Substitutions in a nanobody against a RelE/ParE family toxin

The starting design is a nanobody that sits against a largely helical face of its target, a RelE/ParE family toxin of a type II toxin-antitoxin system from Alphaproteobacteria. All structures and binding effects here are model predictions, and experiments might show something different.

Target sequence, possibly one domain of the protein: MTKRYRTTREAENDIIRLYLEGYERFGPNQADVYAAGLIAAIEMLAEHPTMVRERRELKPPVRIHRYGSHVIVYMIEDQGIAILRVRYGRENWSGDPLGRRNT

Starting nanobody: QVQLVESVGGLVQPGDSLRLSCAASGPTVSILSRAWFRQVPGKEREFVSHIVFFGYATYADSVEGRFTISRDSAKRTVYLQMNTLAPEDTAAYYCAAKTRGGMFDIAEEAFDSWGQGTLVTVSS

A model of the two together, with the target as the first chain:
């Protein structure tokens, strides 16, 4: 199956961090299920990239999709989507969707 | 450096099943993903299956539905269950691991550790 998404380094680090946090809080089985579900959500977004509106008020403009306790920050590219970040949903991501000011 | 040791392969008949294992040893370092590749003599090595550390698995089209990759994190081991084997599955099978970089990248050059390979022969 041809992969229709890519992940930035920051997004992959976000996924690792959320996995480790879930592992510590809920154990490995729940962390595995949650992370696999996140990838399935990313794949669904790649198949239907415009189902989520672009937030033009954000800088840069991005698309935001909620998965569980997190939000997937992505943008559309020529042949798929780019996963830019996976942010914790309680963070102030609306003011800084890529986390540049908070890192 | 992480070391990978594949189980002994074998000679089987068409339609048989075989299970390979790949145990990791060496420094305590996070392994982001494992993969199986295979090589028929005279041909380039080809992707077979990949599993990310949290269990998300992908397969080459030629083996999907017949092969299953799985892991046992406590043993630092991954397995390849090969069902309904056919002569075209005859190859040297290699385990590979990635400890950094793009965990979803299945390109051969993205893997930083490799086993020595194990021969699986399916008689014709």
């Amino acid at each position: 199956m041809t992969k229709r998404y890519r992940t930035t380094r920051e997004a992959e680090n976000d996924i690792i961090r959320l996995y480790l946090e879930g592992y510590e809080r809920f154990g490995p089985n729940q962390a595995d299920v949650y992370a696999a579900g996140l990838i399935a959500a990313i794949e669904m977004l790649a198949e239907h990239p415009t189902m989520v509106r672009e937030r033009r008020e954000l800088k840069p403009p991005v698309r935001i999709h909620r998965y569980g306790s997190h939000v997937i920050v992505y943008m559309i590219e020529d042949q798929g989507i780019a996963i830019l970040r996976v942010r914790y949903g309680r963070e102030n991501w609306s003011g800084d969707p890529l986390g540049r000011r908070n890192t | 450096q992480v070391q990978l040791v594949e189980s002994v392969g074998g000679l089987v008949q068409p339609g048989d099943s075989l299970r390979l294992s790949c145990a990791a040893s060496g420094p305590t370092v996070s392994i982001l993903s494992r993969a199986w590749f295979r090589q028929v003599p005279g041909k380039e090595r080809e992707f077979v299956s990949h599993i990310v550390f949290f269990g998300y698995a992908t397969y080459a089209d030629s083996v999907e539905g017949r092969f299953t990759i799985s892991r046992d994190s406590a043993k630092r081991t991954v397995y390849l269950q090969m069902n309904t084997l056919a002569p075209e599955d005859t190859a040297a099978y290699y385990c590979a691991a990635k400890t950094r970089g793009g965990m979803f990248d299945i390109a051969e050059e993205a893997f930083d550790s490799w086993g020595q390979g194990t021969l699986v022969t399916v008689s014709s």

Residues are numbered sequentially along each chain, without an antibody scheme. In the nanobody's CDR2 loop, Phe53 rests on target Ile16 and Tyr19, Phe54 covers Tyr19, Ala35, Ala36 and Ile39, and Tyr56 lies against Ile39 and Glu43, hydrogen bonding to the latter. Framework Arg71 forms a salt bridge with target Asp32. In CDR3, Met103 meets target Glu12, Ile15 and Ile16, while Phe104 meets Thr7, Glu12 and Ile39. Their backbones hydrogen bond to Glu12 and Lys3, respectively.

Each candidate carries substitutions in the nanobody and is compared with the working design, the best one so far.

The first candidate, p.Tyr56Lys/p.Gly101Tyr/p.Gly102Val, is predicted to bind far worse. It has no reliable pose, so its contacts are unknown. Lysine could in principle pair with target Glu43, but lacks the ring that covers Ile39. Replacing the flexible glycines beside target Glu12 may also strain CDR3.

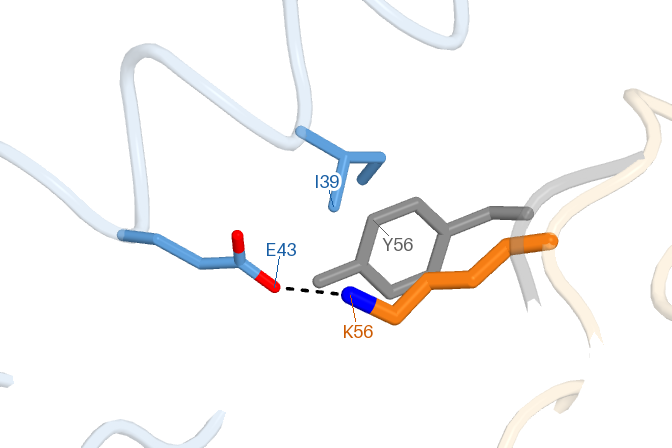
The p.Tyr56Lys substitution near target Ile39 and Glu43, with the old side chain gray, the new one orange and target residues blue. Dashes in these pictures mark polar contacts in a single prediction; the text follows the consensus of the predictions, so the two can differ.

With p.Phe53Arg/p.Phe54Leu/p.Phe104Leu, predicted affinity decreases sharply, and again the placement is uncertain. Aromatic rings are removed across the interface, and a charge replaces the one lying on target Ile16 and Tyr19. The separate effects cannot be untangled.

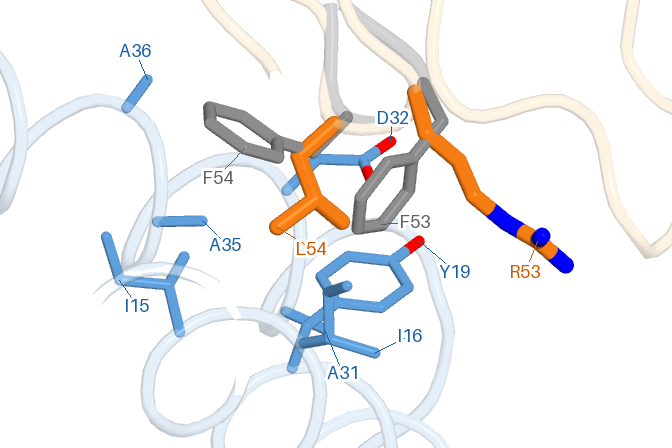
Overlay of p.Phe53Arg/p.Phe54Leu on the earlier pose, near target Ile16, Tyr19, Ala35 and Ala36.

On its own, p.Phe54His is predicted to be very damaging. No dependable pose emerges. Histidine keeps a flat ring but is smaller and more polar, which probably suits the hydrophobic patch of target Tyr19, Ala35, Ala36 and Ile39 poorly.

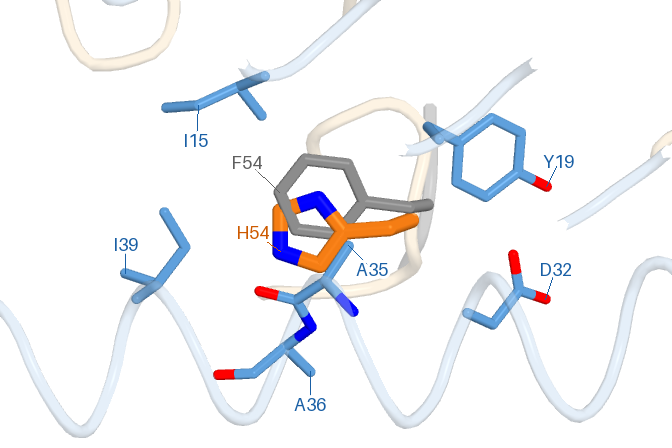
Overlay of p.Phe54His on the earlier pose, near target Tyr19, Ala35, Ala36 and Ile39.

The CDR3 pair p.Arg100Gly/p.Ile106Leu is predicted to boost binding and becomes the working design. Neither original residue touches the target consistently, and Gly100 does not either, but Leu106 now lies against target Lys3. The Gly102 backbone gains a hydrogen bond to target Glu12, while Phe104 loses contact with that residue. The loop seems to settle differently, through either substitution or both.

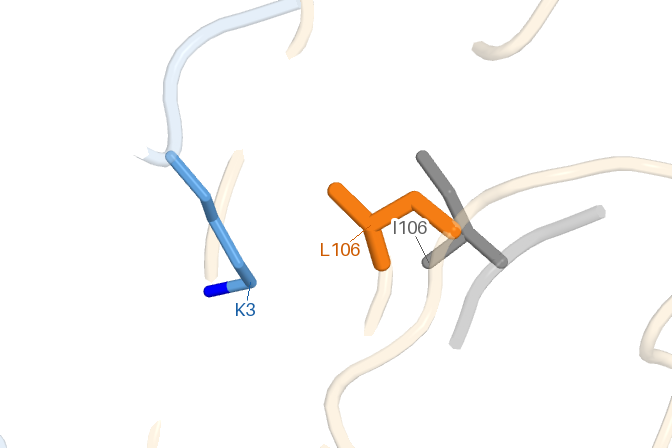
The p.Ile106Leu substitution beside target Lys3.

Candidate p.Phe53Met/p.Tyr56Trp comes out far behind in the prediction. Met53 keeps the contacts with target Ile16 and Tyr19, and nanobody Leu32 joins it on Ile16. Trp56 reaches target Ala40 but loses the hydrogen bond to Glu43, and Leu106 leaves Lys3. The added packing may be poor compensation for these losses.

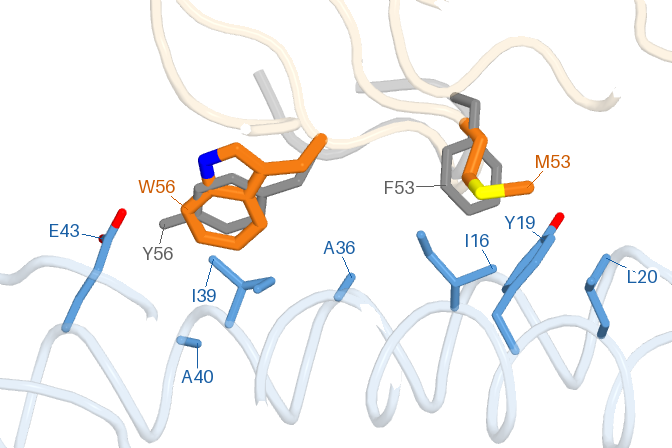
The p.Phe53Met/p.Tyr56Trp substitutions near target Ile16, Tyr19, Ile39 and Glu43.

Predicted affinity increases with p.Ser30Arg/p.Lys98Ala/p.Asp105Ser, and all three are carried forward. Arg30 in CDR1 only grazes target Leu20, which Ser30 does not steadily reach. Positions 98 and 105 have no lasting target contact before or after. The contacts do little to explain this gain, although changes in charge or loop shape could contribute.

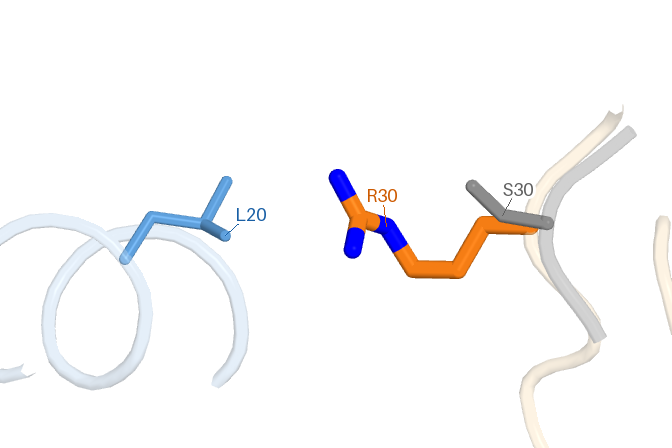
The p.Ser30Arg substitution near target Leu20.

Next, p.Glu109Ser is predicted to be tolerated, with about the same result as the working design, and is not adopted. Neither side chain at this CDR3 position engages the target steadily, so its charge appears to matter little.

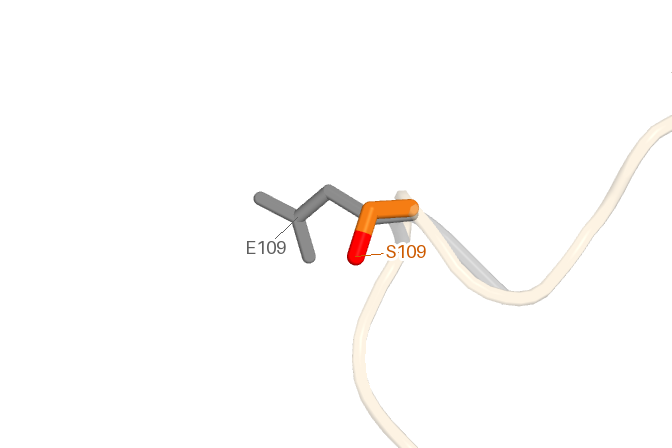
The p.Glu109Ser substitution, with no target residue close enough to draw.

For p.Phe54Met/p.Gly101Thr, predicted binding is essentially unchanged, so the working design stays. Met54 keeps target Tyr19 and Ala35 and adds Ile15, but gives up Ala36 and Ile39. Thr101 hydrogen bonds to target Glu12, which glycine only brushes. Methionine may be an adequate hydrophobic replacement, or the new bond may offset a loss.

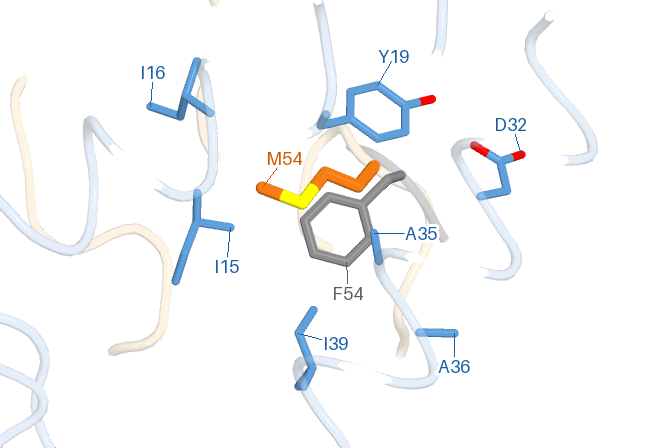
The p.Phe54Met substitution among target Ile15, Tyr19, Ala35, Ala36 and Ile39.

The single substitution p.Phe104Leu is predicted to be advantageous and joins the working design. By now, Phe104 contacts target Tyr5, Thr7, Ile15 and Ile39 but lacks its original backbone hydrogen bond to Lys3. Leucine keeps Tyr5 and Ile39 and restores that bond. The smaller side chain plausibly lets the backbone sit more favorably. This substitution also appeared in an earlier losing trio, showing how a combination can conceal a useful change.

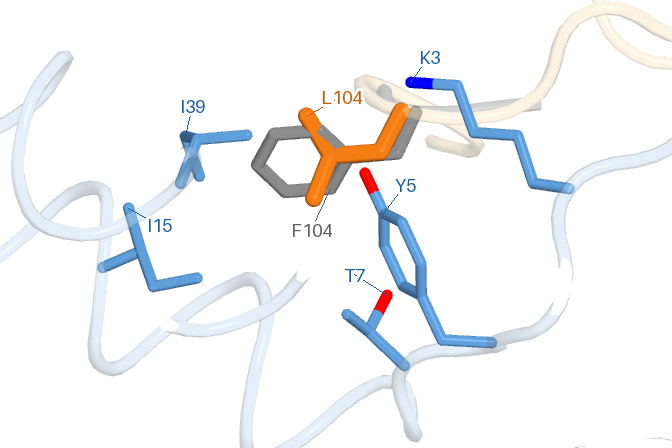
The p.Phe104Leu substitution near target Lys3, Tyr5 and Ile39.

Candidate p.Tyr59Arg/p.Leu104Phe is predicted to bind worse. Position 59 only skims target Met1 with either side chain. The returning phenylalanine spreads onto target Thr7, Glu12 and Ile15, but the hydrogen bond to Lys3 disappears again. This fits a preference for leucine, though Arg59 may share responsibility.

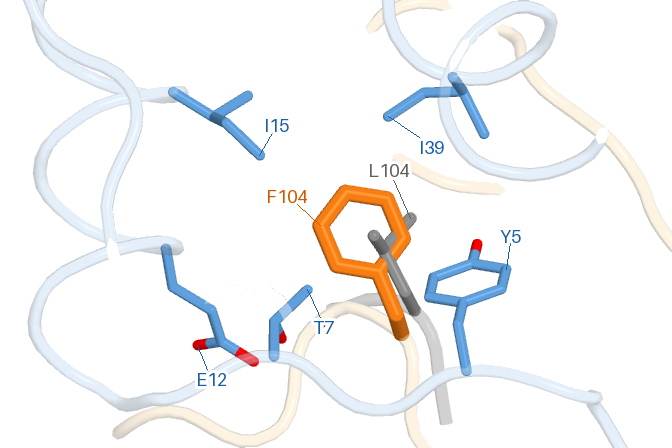
The p.Leu104Phe substitution near target Tyr5, Thr7, Glu12, Ile15 and Ile39.

In CDR2, p.Phe53Ile/p.Phe54Leu/p.Tyr56Met is predicted to diminish binding greatly. The candidate cannot be placed with confidence. All three replacements are hydrophobic, but none offers a flat ring to the target surface from Tyr19 to Ile39, and methionine cannot donate a hydrogen bond to Glu43. Hydrophobicity alone seems insufficient.

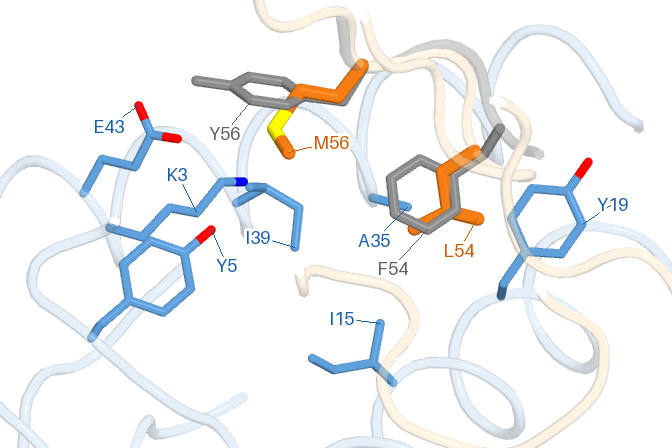
Overlay of p.Phe54Leu/p.Tyr56Met on the earlier pose, near target Tyr19, Ala35, Ile39 and Glu43.

Predicted affinity decreases steeply with p.Met103Gly/p.Leu106Gln, leaving no trustworthy pose. Glycine removes the side chain that covers target Glu12, Ile15 and Ile16. Glutamine puts a polar amide where leucine meets target Met1 and Lys3. Either could loosen the hold of CDR3.

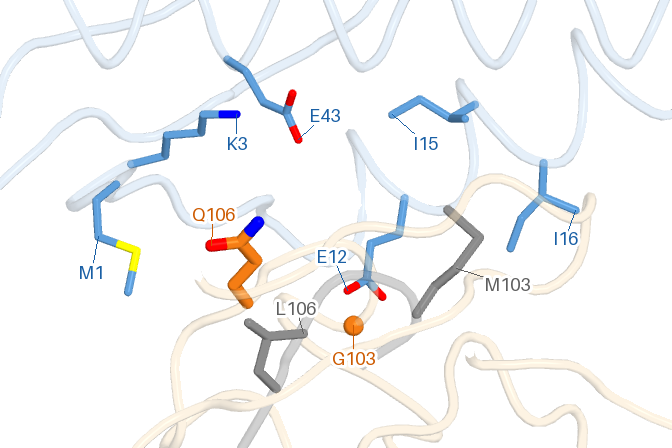
The p.Met103Gly/p.Leu106Gln substitutions near target Met1, Lys3, Glu12, Ile15 and Ile16.

The combination p.Arg30Phe/p.Phe54Met/p.Tyr56Lys falls far behind in the prediction. Its pose is unresolved. Arg30 makes only a glancing contact with target Leu20, and Met54 was tolerated in an earlier pairing. Suspicion therefore falls on losing Tyr56, which spans target Ala36, Ile39, Ala40 and Glu43, but that change is not isolated.

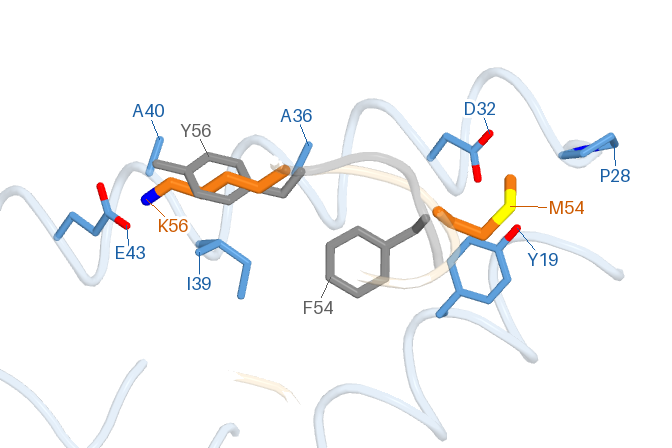
Overlay of p.Phe54Met/p.Tyr56Lys on the earlier pose, near target Tyr19, Ala36, Ile39 and Glu43.

Taken alone, p.Leu106Gln is predicted to diminish binding. Glutamine keeps target Met1 but loses Lys3, whose long carbon chain probably suits leucine better. Elsewhere, Phe53 gains target Ile16, while Met103 loses it and Phe54 loses Ile15. The decline is milder than when Gly103 is also present, suggesting that the Met103 side chain matters in its own right.

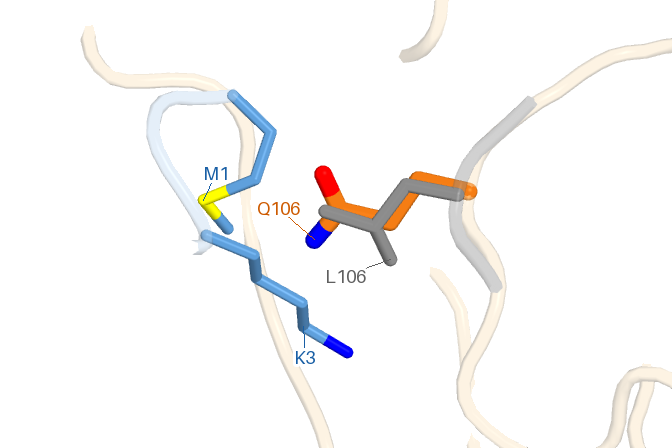
The p.Leu106Gln substitution beside target Met1 and Lys3.

With p.Thr58Pro, the nanobody is predicted to bind much worse. Threonine makes only faint contact with target Met1 and Lys3, and proline has no steady contact. The larger change is at Phe54, which loses target Ile15, Asp32 and Ala36, although Phe53 gains Ile16. Proline restricts the backbone and lacks an amide hydrogen, so it may distort the support for CDR2.

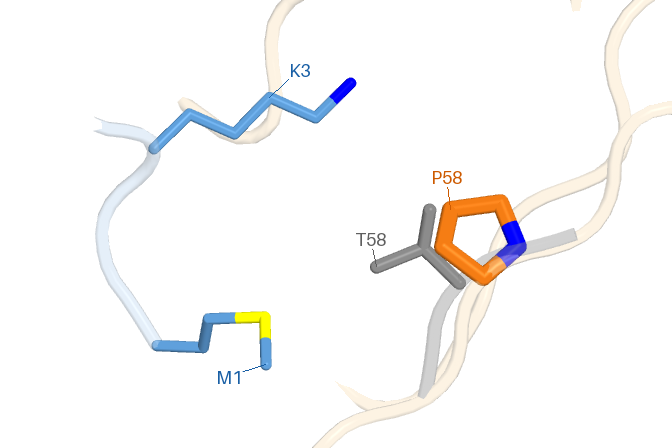
The p.Thr58Pro substitution near target Met1 and Lys3.

Candidate p.Leu106Pro comes out behind in the prediction. Proline loses target Lys3 and scarcely reaches Met1. Like the glutamine result, this suggests a need for a nonpolar side chain with enough reach to cover both.

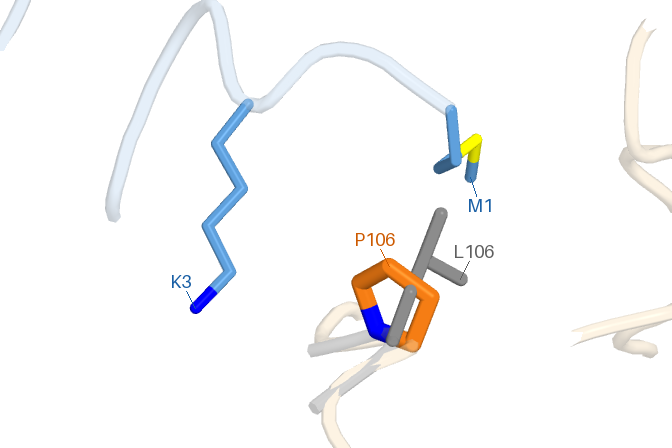
The p.Leu106Pro substitution beside target Met1 and Lys3.

The trio p.Phe54Met/p.Tyr56Phe/p.Gly101Ser is predicted to be highly damaging. It yields no credible pose. Phe56 retains the ring but lacks the hydroxyl suited to bonding with target Glu43. Since methionine at 54 was tolerated with a small polar residue at 101, that hydroxyl is a plausible cause, though the working design has changed since then.

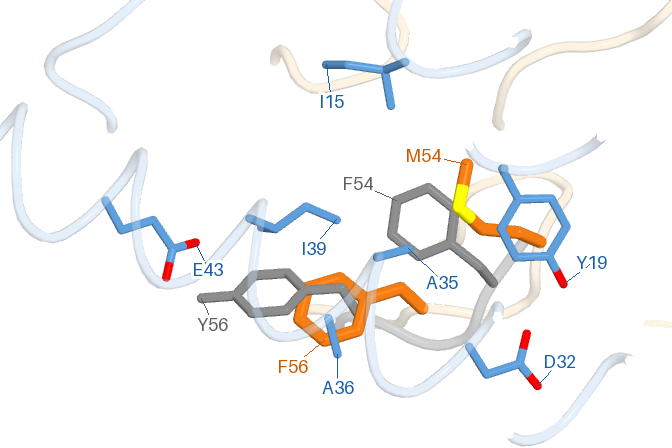
The p.Phe54Met/p.Tyr56Phe substitutions near target Tyr19, Ala36, Ile39 and Glu43.

Predicted affinity holds about level with p.Gly101Arg, which is not kept. Like glycine, arginine only brushes target Glu12, and no salt bridge appears. Placing opposite charges near each other does not guarantee that they pair.

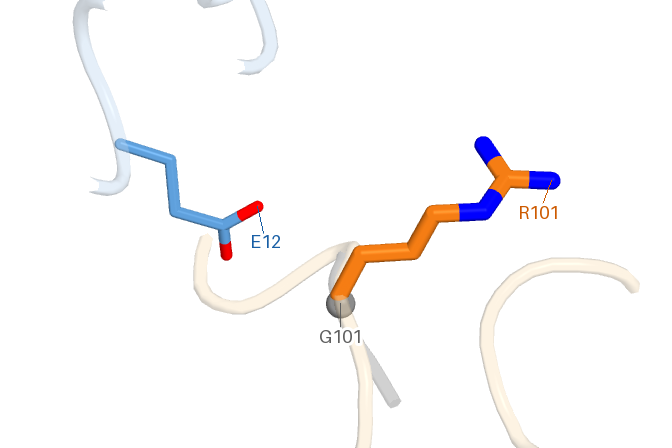
The p.Gly101Arg substitution near target Glu12.

For p.Met103Asp, predicted affinity decreases drastically. The nanobody adopts a different pose, in which Asp103 has no stable target contact. Methionine's packing on target Glu12, Ile15 and Ile16 is gone, along with its backbone hydrogen bond. A short, negative side chain is probably unwelcome beside both the glutamate and the hydrophobic isoleucines.

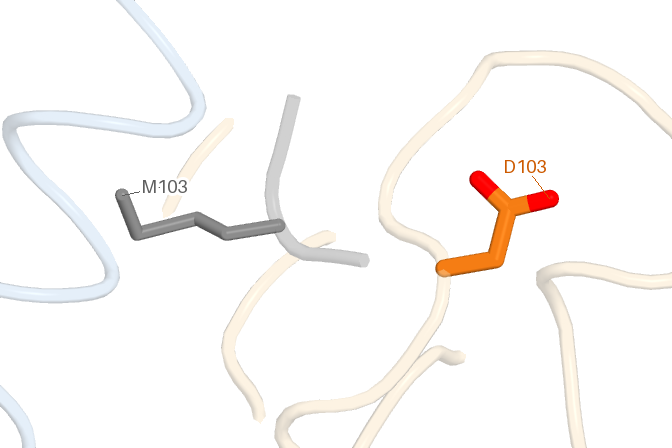
The p.Met103Asp substitution, with the old nanobody laid onto the new pose and no target residue close enough to draw.

The best design overall carries p.Ser30Arg/p.Lys98Ala/p.Arg100Gly/p.Phe104Leu/p.Asp105Ser/p.Ile106Leu. It is predicted to bind far better than the start, and its interface is modelled with confidence.

Final nanobody: QVQLVESVGGLVQPGDSLRLSCAASGPTVRILSRAWFRQVPGKEREFVSHIVFFGYATYADSVEGRFTISRDSAKRTVYLQMNTLAPEDTAAYYCAAATGGGMLSLAEEAFDSWGQGTLVTVSS

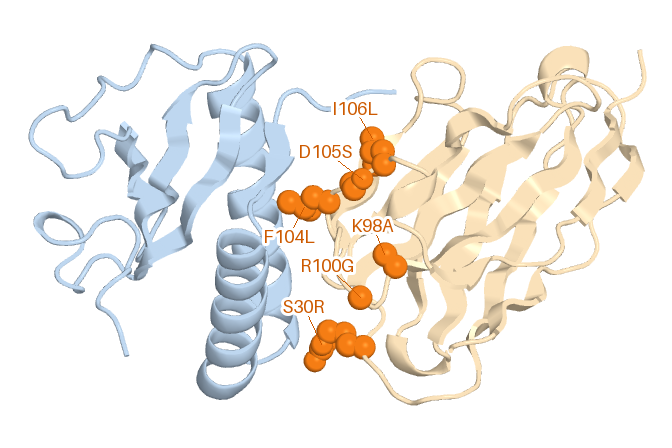
The final complex, with the target pale blue, the nanobody pale orange and side chains that differ from the start as orange spheres.

Against the target's helices, the predictions favor keeping the aromatic CDR2. Nanobody Phe54 covers the patch around target Ile15, Tyr19, Ala35, Ala36 and Ile39, with Phe53 beside it on Tyr19. Tyr56 combines a ring for packing with a hydroxyl for target Glu43, and Arg71 pairs with target Asp32. Every candidate replacing Phe53 or Tyr56 is predicted to bind far worse, though each includes other substitutions.

In CDR3, the predictions favor nonpolar side chains that fit while leaving the backbone free to hydrogen bond. Met103 lies on target Ile15 and Ile16, Leu104 on Tyr5 and Ile39, and Leu106 on Met1 and Lys3, with framework Phe47 also meeting Met1. The backbones of Gly102 and Met103 bond to target Glu12, and that of Leu104 to Lys3. Positions 101 and 109 appear more permissive.

The predictions argue against histidine at nanobody position 54, proline at 58, aspartate or glycine at 103, the bulkier phenylalanine at 104, and glutamine or proline at 106. On this target, they favor a close hydrophobic fit that preserves the hydrogen bonds over simply touching more residues.